A Two-Helix Minibinder Against a Rolling Circle Replication-Associated Protein: Design Review

The chemical problem here is a surface of mixed character. Tryptophan rings and aliphatic side chains offer greasy area, but polar side chains and exposed backbone groups sit among them, and a binder has to cover the first without stranding the second. The target is the rolling circle replication-associated protein from Sphingomonadaceae, possibly one domain of it, and proteins of this family start replication by nicking DNA. The binder is a 69-residue minibinder. Its structures, and every effect on binding described below, are a prediction model's presumably reasonable guesses; nothing has been measured.

Target sequence: MGYSRDSALQHSLRQWFKLADWQHPFAVTLTLRQSVTVNDGHLAAQVWLTETLASQNLRHFLNRLNRSIYGKASARFGKGVSCIPVLEGGGSKRLHYHAVIDCPRTDIAQEFPVLIAEHWRSTQWGYWQIDCQPDPDQNWINYITKYRDKPEYSDAIDWVNLRLP
Starting binder sequence: DPDVVLHTATRDGREVTVEIDPDEQGEALAQFLVNYFGDPDVDLNDLTPEEEAALVAFINRLIEIRKAR

In silico complex, binder last:
């Protein structure tokens, strides 16, 4: 095992995430369907997952979760759960998300994994397999947000879906 | 009481400006990637030194904003 010198970019990103003021964070793994079948009334066609479709699917998931937690305030006042989403995989590896998702209310913290699972599985690309663990430490957050480039593997922060507490 | 926060960077002699909502920094960063690179899906492993410095400066601006809150 070898480590290269941290880039200035990775250093800045780590410092930025370190300022996050989490309330009840959960470490979440969200798996994705790699293809879906679409019927148009004549022929079934297979649509394959892309990184763009994955990001749109995460947005749909977050919108559903936010509506569940905040009701109409999510749309009217832009309220939403804090999330650091990292899309991982590609090449020969299946795409999936590792994310930190912050539960904004103590009274629903025990139920939060179920809420995540229900809403994720209700999206078009959300797959059944989900892991959701409370209280990730900063090392785990640093690990999933560390930008690494490997021939058969990549990960990328999903910036449009990022919201820091 | 205006709380508009602006950040400006230069690429190829053209100014790139982004408004930063202190409460939506992820959106601000995504918008910076679009405005500066033309694509929010920039490969962070394939940046020139000038591009990396510009992105680092933007992130450091986000850090300054959060520390001031």

In the starting model, two binder helices cover the site. The first, with Q25, L29, A30 and L33, faces target W16, W159 and V160. The second, with L55, V56, I59, N60, L62, I63, R66 and K67, runs along target residues from A8 to L19. Between them, binder L44 sits in a loop against target L9 and Y147. Each variant below carries one change to the current lead, which at first is this starting design.

1. The first variant is Q25H, on the binder's first helix. Q25 hydrogen-bonds to target W16 and also lies against its ring. The change seems to diminish predicted affinity, and by a large margin, so the starting design remains the current lead. In the model H25 keeps only a faint contact with W16, while binder L44 gains one with target W159. The likely reason is that the shorter, ring-shaped side chain cannot replace glutamine's combination of hydrogen bond and surface contact.

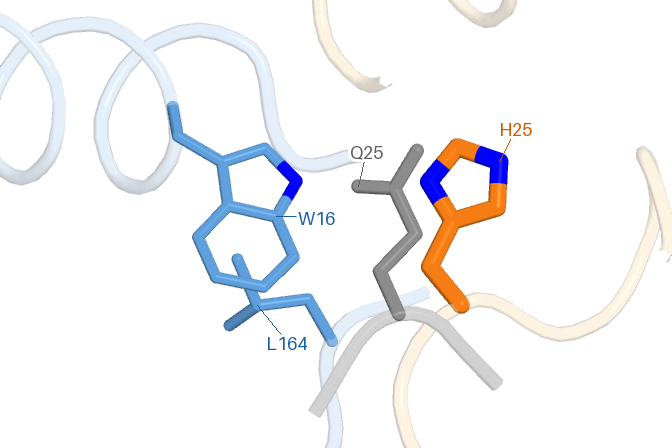
Q25H in close-up, with the old side chain in gray, the new one in orange, and target W16 and L164 in blue. These views use one predicted model apiece and draw its polar contacts as dashes; the text counts only contacts that most of the models share.

2. The next variant is E24Y, in the loop just before the first helix. E24 forms a salt bridge with target R163. The change is likely a setback, a clear one, and the lead stays as it is. Y24 has only a slight contact with target F77, while binder E27 picks up the salt bridge to R163. Since that charge pairing is replaced rather than lost, the contacts do not really explain the result.

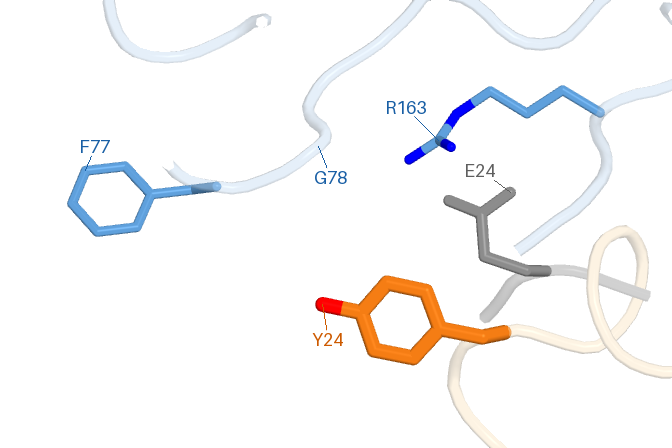
E24Y in close-up, with target F77, G78 and R163.

3. This variant is L29I, on the first helix, where L29 rests against both target tryptophans, W16 and W159. The change is predicted to render the binder more potent at binding the target, by a clear margin, and I29 is carried forward in the new current lead. I29 touches the same two tryptophans as before. The two side chains are equally greasy and equal in size, differing only in where they branch, and the listed contacts do not show why one should be preferred.

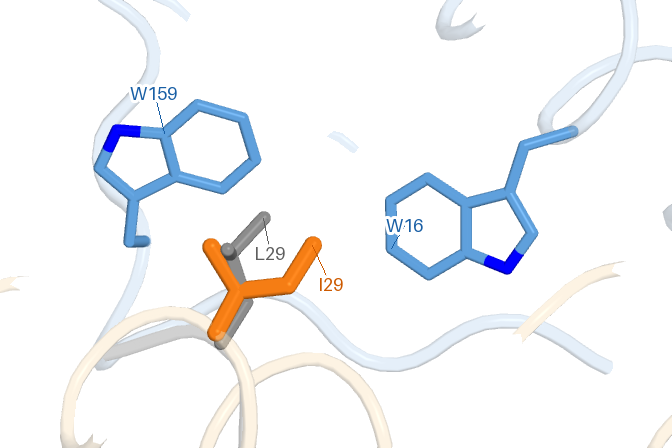
L29I in close-up, with target W16 and W159.

4. Here the change is I59S, in the middle of the second helix. I59 fills a greasy spot between target S12, L13 and W16. The predicted effect of I59S on binding is strongly negative, and the lead is kept. The model cannot place S59 against the target with any certainty. A small polar side chain probably leaves the greasy surface around L13 and W16 poorly covered.

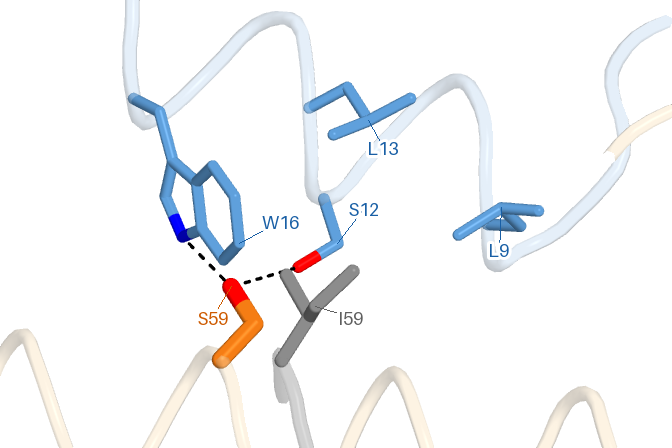
I59S in close-up, with target L9, S12, L13 and W16.

5. The E52Y variant alters the start of the second helix, where the side chain of E52 hydrogen-bonds to the backbone of target L9. With this change, the predicted association of the binder with the target seems to deteriorate badly, and the current lead stands. Yet Y52 appears well engaged: it lies against target R5 and L9 and hydrogen-bonds to the backbone of R5, D6 and L9. Elsewhere, binder N45 loses its contact with target Y147. The richer local contacts do not account for such a large predicted loss, a reminder that more contacts need not mean a better design.

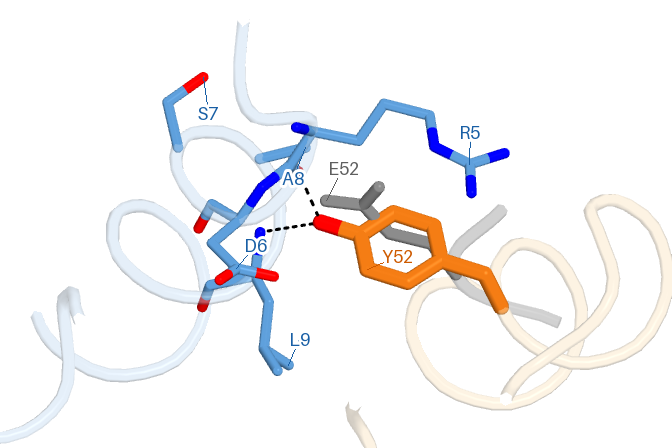
E52Y in close-up, with target R5, D6, S7, A8 and L9.

6. This variant returns to the first helix with I29Y. In the current lead, I29 lies against target W16 and W159. One would expect the I29Y variant, compared with the running best, to bind the target more weakly, and I29 is retained. Y29 still reaches both tryptophans, but binder L33 loses its contact with W159, and binder E24 loses its salt bridge to target R163. A plausible reading is that the bulkier ring displaces its neighbors, so that one residue's contact comes at the cost of others.

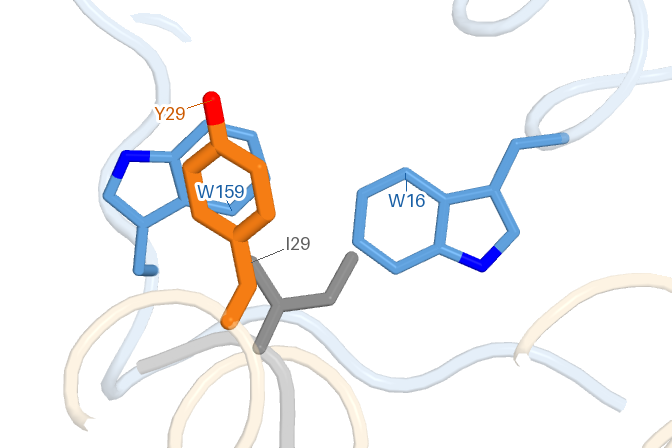
I29Y in close-up, with target W16 and W159.

7. Position 25 is changed again, this time as Q25L. Q25 both hydrogen-bonds to target W16 and lies against it. The change seems to diminish predicted affinity sharply, and the lead keeps its glutamine. L25 still covers W16 but has no means of making the hydrogen bond. Contacts also shift elsewhere: binder L44 leaves target L9 and Y147 for W159. As with histidine at this position, the hydrogen bond to W16 is gone, which suggests that it matters, although the wider shift may contribute.

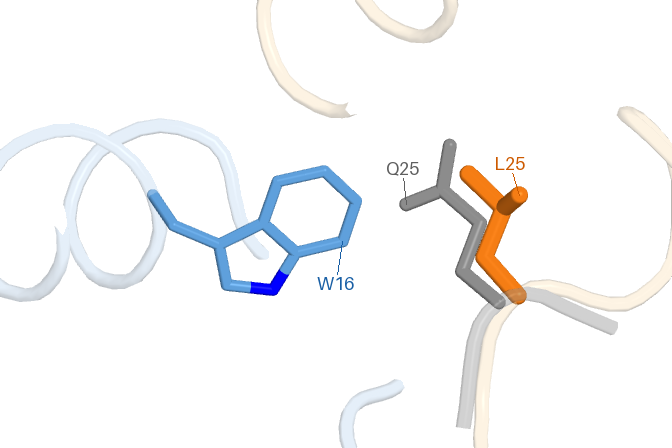
Q25L in close-up, with the old binder laid onto the new pose and target W16 shown.

8. The I59T variant tests a side chain that is part greasy and part polar where I59 touches target S12, L13 and W16. The change is likely a setback, plain but not as severe as the one predicted for serine, and I59 stays in the lead. T59 keeps S12 and L13 but loses W16. The probable reason is that threonine, smaller and more polar than isoleucine, covers less of the greasy surface.

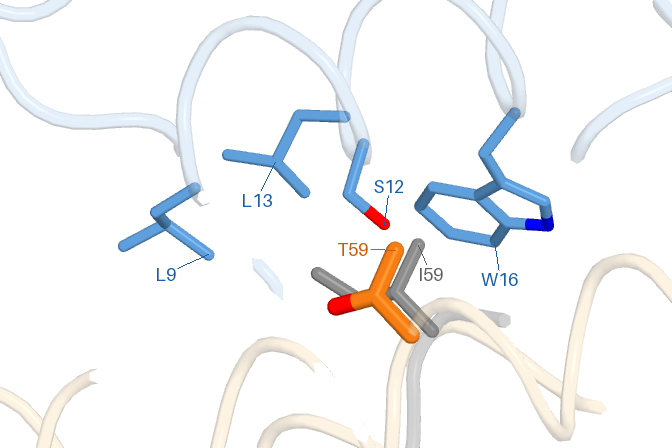
I59T in close-up, with target L9, S12, L13 and W16.

9. Next is I63V, one turn further along the second helix. I63 lies against target Q15, W16 and L19. The change is predicted to render the binder neither more nor less potent at binding the target, and the current lead is left unchanged. V63 holds on to Q15 and W16 and gives up L19. Valine is only slightly smaller and just as greasy, which may be why the loss of one contact appears to cost so little.

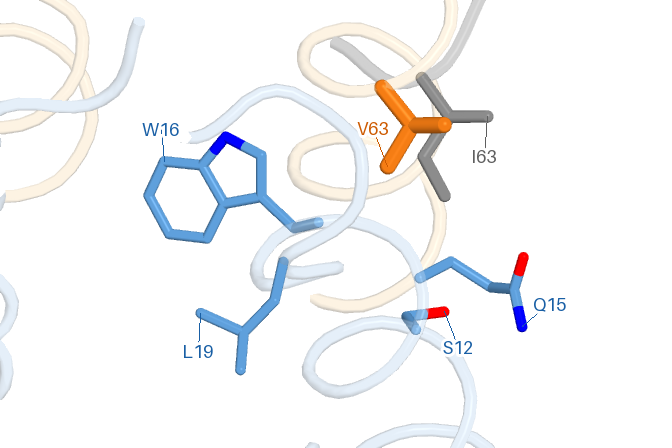
I63V in close-up, with target S12, Q15, W16 and L19.

10. The I59F variant puts an aromatic ring in place of the isoleucine that meets target S12, L13 and W16. The effect of I59F on binding is predicted to be negative, and heavily so; the lead keeps I59. F59 turns up against W16 and W159 instead, with S12 and L13 no longer touched. The ring is greasy enough but is probably too large for the space that isoleucine fills.

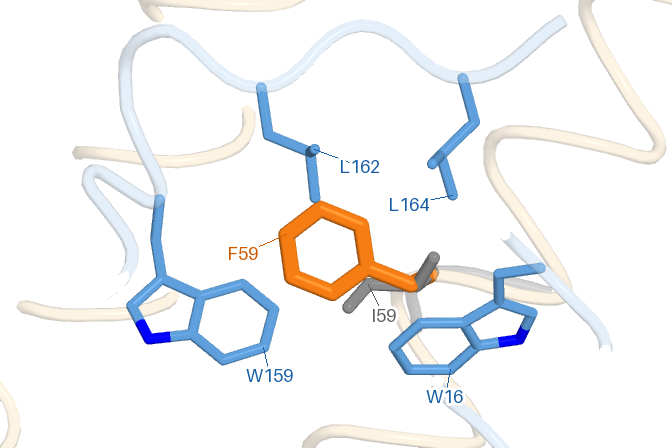
I59F in close-up, with the old binder laid onto the new pose and target W16, W159, L162 and L164 shown.

11. In the E27D variant, an acidic residue on the first helix is shortened. E27 has only marginal contact with target W159 and V160. With this change, the predicted association of the binder with the target seems to hold, and the lead is not replaced. D27 makes similarly light contact with W159 and V160, and now with target R59 too. The charge is the same and little contact was at stake, which fits a neutral prediction.

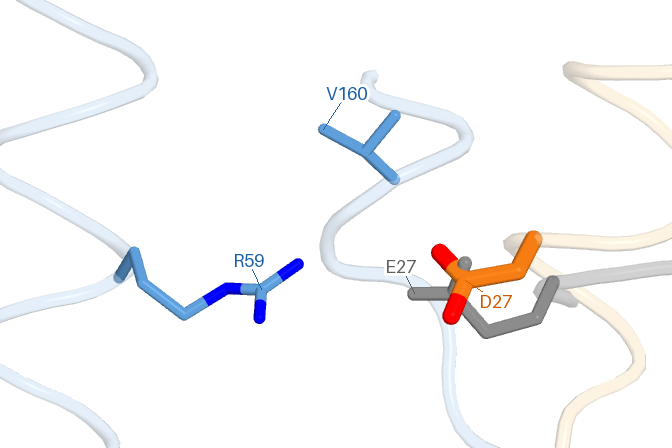
E27D in close-up, with target R59 and V160.

12. This variant is K67I, near the end of the second helix, where K67 lightly brushes target Q15 and L19. One would expect the K67I variant, compared with the running best, to bind the target just as tightly, so K67 remains. I67 has no lasting contact with the target in the model. This residue seems to sit at the edge of the interface, where a change of charge and polarity matters little.

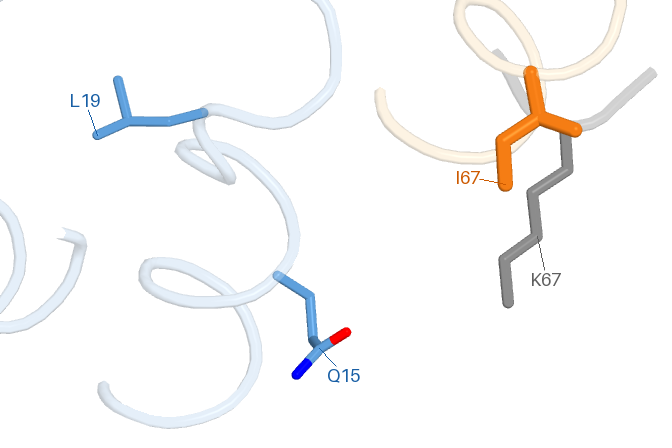
K67I in close-up, with target Q15 and L19.

13. The N60L variant replaces a polar residue on the second helix, one that hydrogen-bonds to target S12. The change seems to leave predicted affinity intact, and the lead carries on with N60. L60 cannot make that hydrogen bond and only grazes target Q15. The bond to S12 therefore appears to contribute little to the prediction, unlike the one between Q25 and W16.

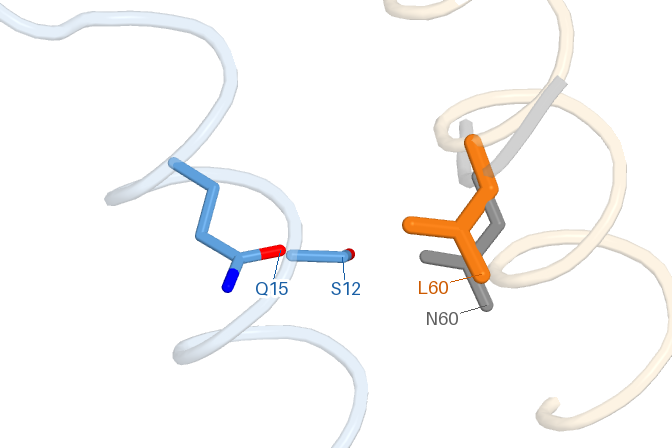
N60L in close-up, with target S12 and Q15.

14. With V56T, the change falls on the second helix where V56 lies against target A8 and L9. It is likely a wash, and V56 stays. T56 keeps both neighbors and adds a hydrogen bond to the backbone of L9, while binder I63 gains a contact with target S12. Threonine is close to valine in size, so the surface stays covered, and the added hydrogen bond brings no visible benefit.

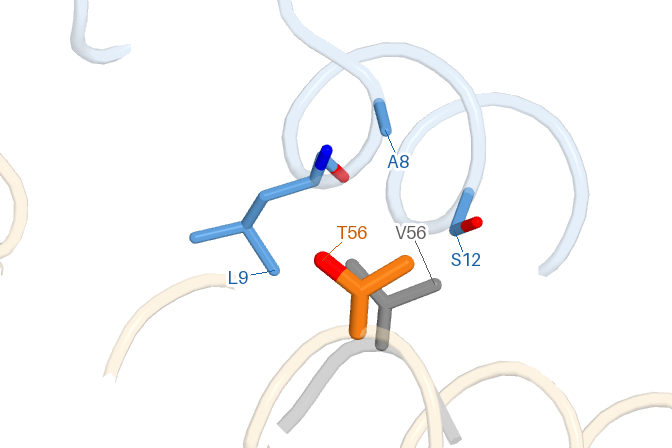
V56T in close-up, with target A8, L9 and S12.

15. The I63H variant revisits the residue that lies against target Q15, W16 and L19, this time with a polar ring. The change is predicted to render the binder much less potent at binding the target, and I63 is kept. H63 retains only W16, and the salt bridge between binder E24 and target R163 disappears. Valine at this position also gives up L19 without apparent harm, so the trouble more likely lies in histidine's polarity and shape than in losing L19.

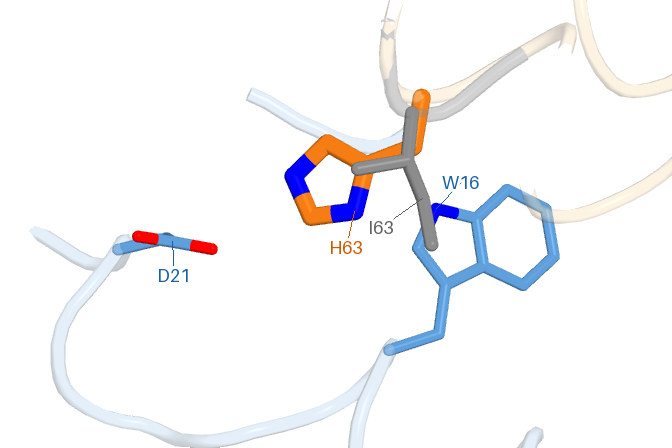
I63H in close-up, with the old binder laid onto the new pose and target W16 and D21 shown.

16. This variant is A30R, on the first helix beside I29. In the current lead, A30 touches only target W159. The effect of A30R on binding is predicted to be clearly positive, and R30 enters the current lead. Its side chain hydrogen-bonds to the backbone of target W159, V160 and L162 and lies against W159 and V160. Binder V42 adds a backbone hydrogen bond to W159, and L44 reaches W159 as well, while the salt bridge between E24 and R163 is lost. The likely gain is that a long, charged side chain reaches polar backbone that alanine cannot.

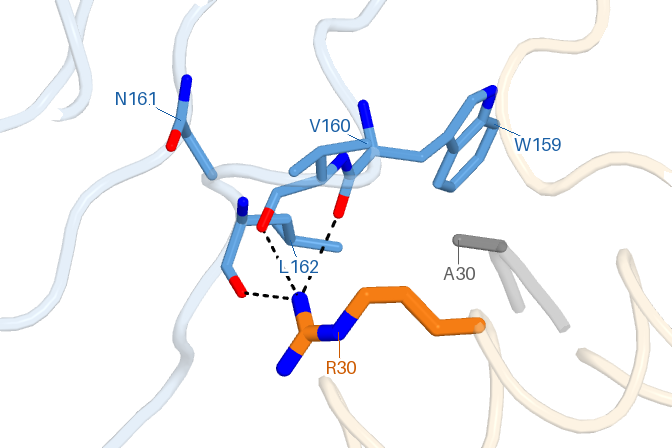
A30R in close-up, with target W159, V160, N161 and L162.

The best design overall is therefore the one carrying L29I and A30R, and it is predicted to bind far better than the starting design.

Final binder sequence: DPDVVLHTATRDGREVTVEIDPDEQGEAIRQFLVNYFGDPDVDLNDLTPEEEAALVAFINRLIEIRKAR

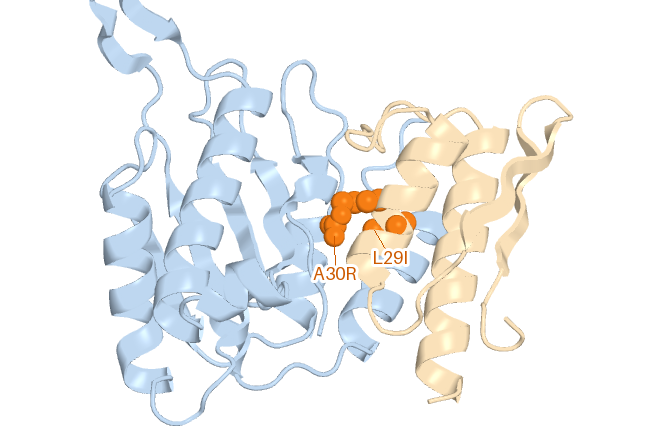
The whole final complex, with the target in pale blue, the binder in pale orange, and the side chains that differ from the start as orange spheres.

What the predictions favor is a binder that covers the greasy surface closely while answering the polar groups beside it. Position 59 carries much of the interface and favors a mid-sized aliphatic side chain: serine and threonine fall short, and phenylalanine fares badly too. Position 63 accepts isoleucine or valine against W16 but not histidine. Position 29 favors isoleucine over leucine, for reasons the contacts leave open, and tyrosine is worse there than isoleucine.

Position 25 favors glutamine, which can both cover W16 and hydrogen-bond to it; histidine and leucine are both costly. Position 30 favors arginine, whose side chain can reach the backbone from W159 to L162, though alanine is the only alternative tested. Glutamate is preferred to tyrosine at positions 24 and 52, but the reason is unsettled: the final design does without the salt bridge from E24 to R163, and Y52 looks well engaged yet is still predicted to bind much more weakly.

Positions 27, 56, 60 and 67 tolerate the single change tried at each, so they offer room to adjust other properties. The main things to avoid are polar or oversized side chains in the aliphatic positions of the second helix that face W16, the loss of the hydrogen bond to W16, and the assumption that a longer list of contacts means a stronger predicted interaction.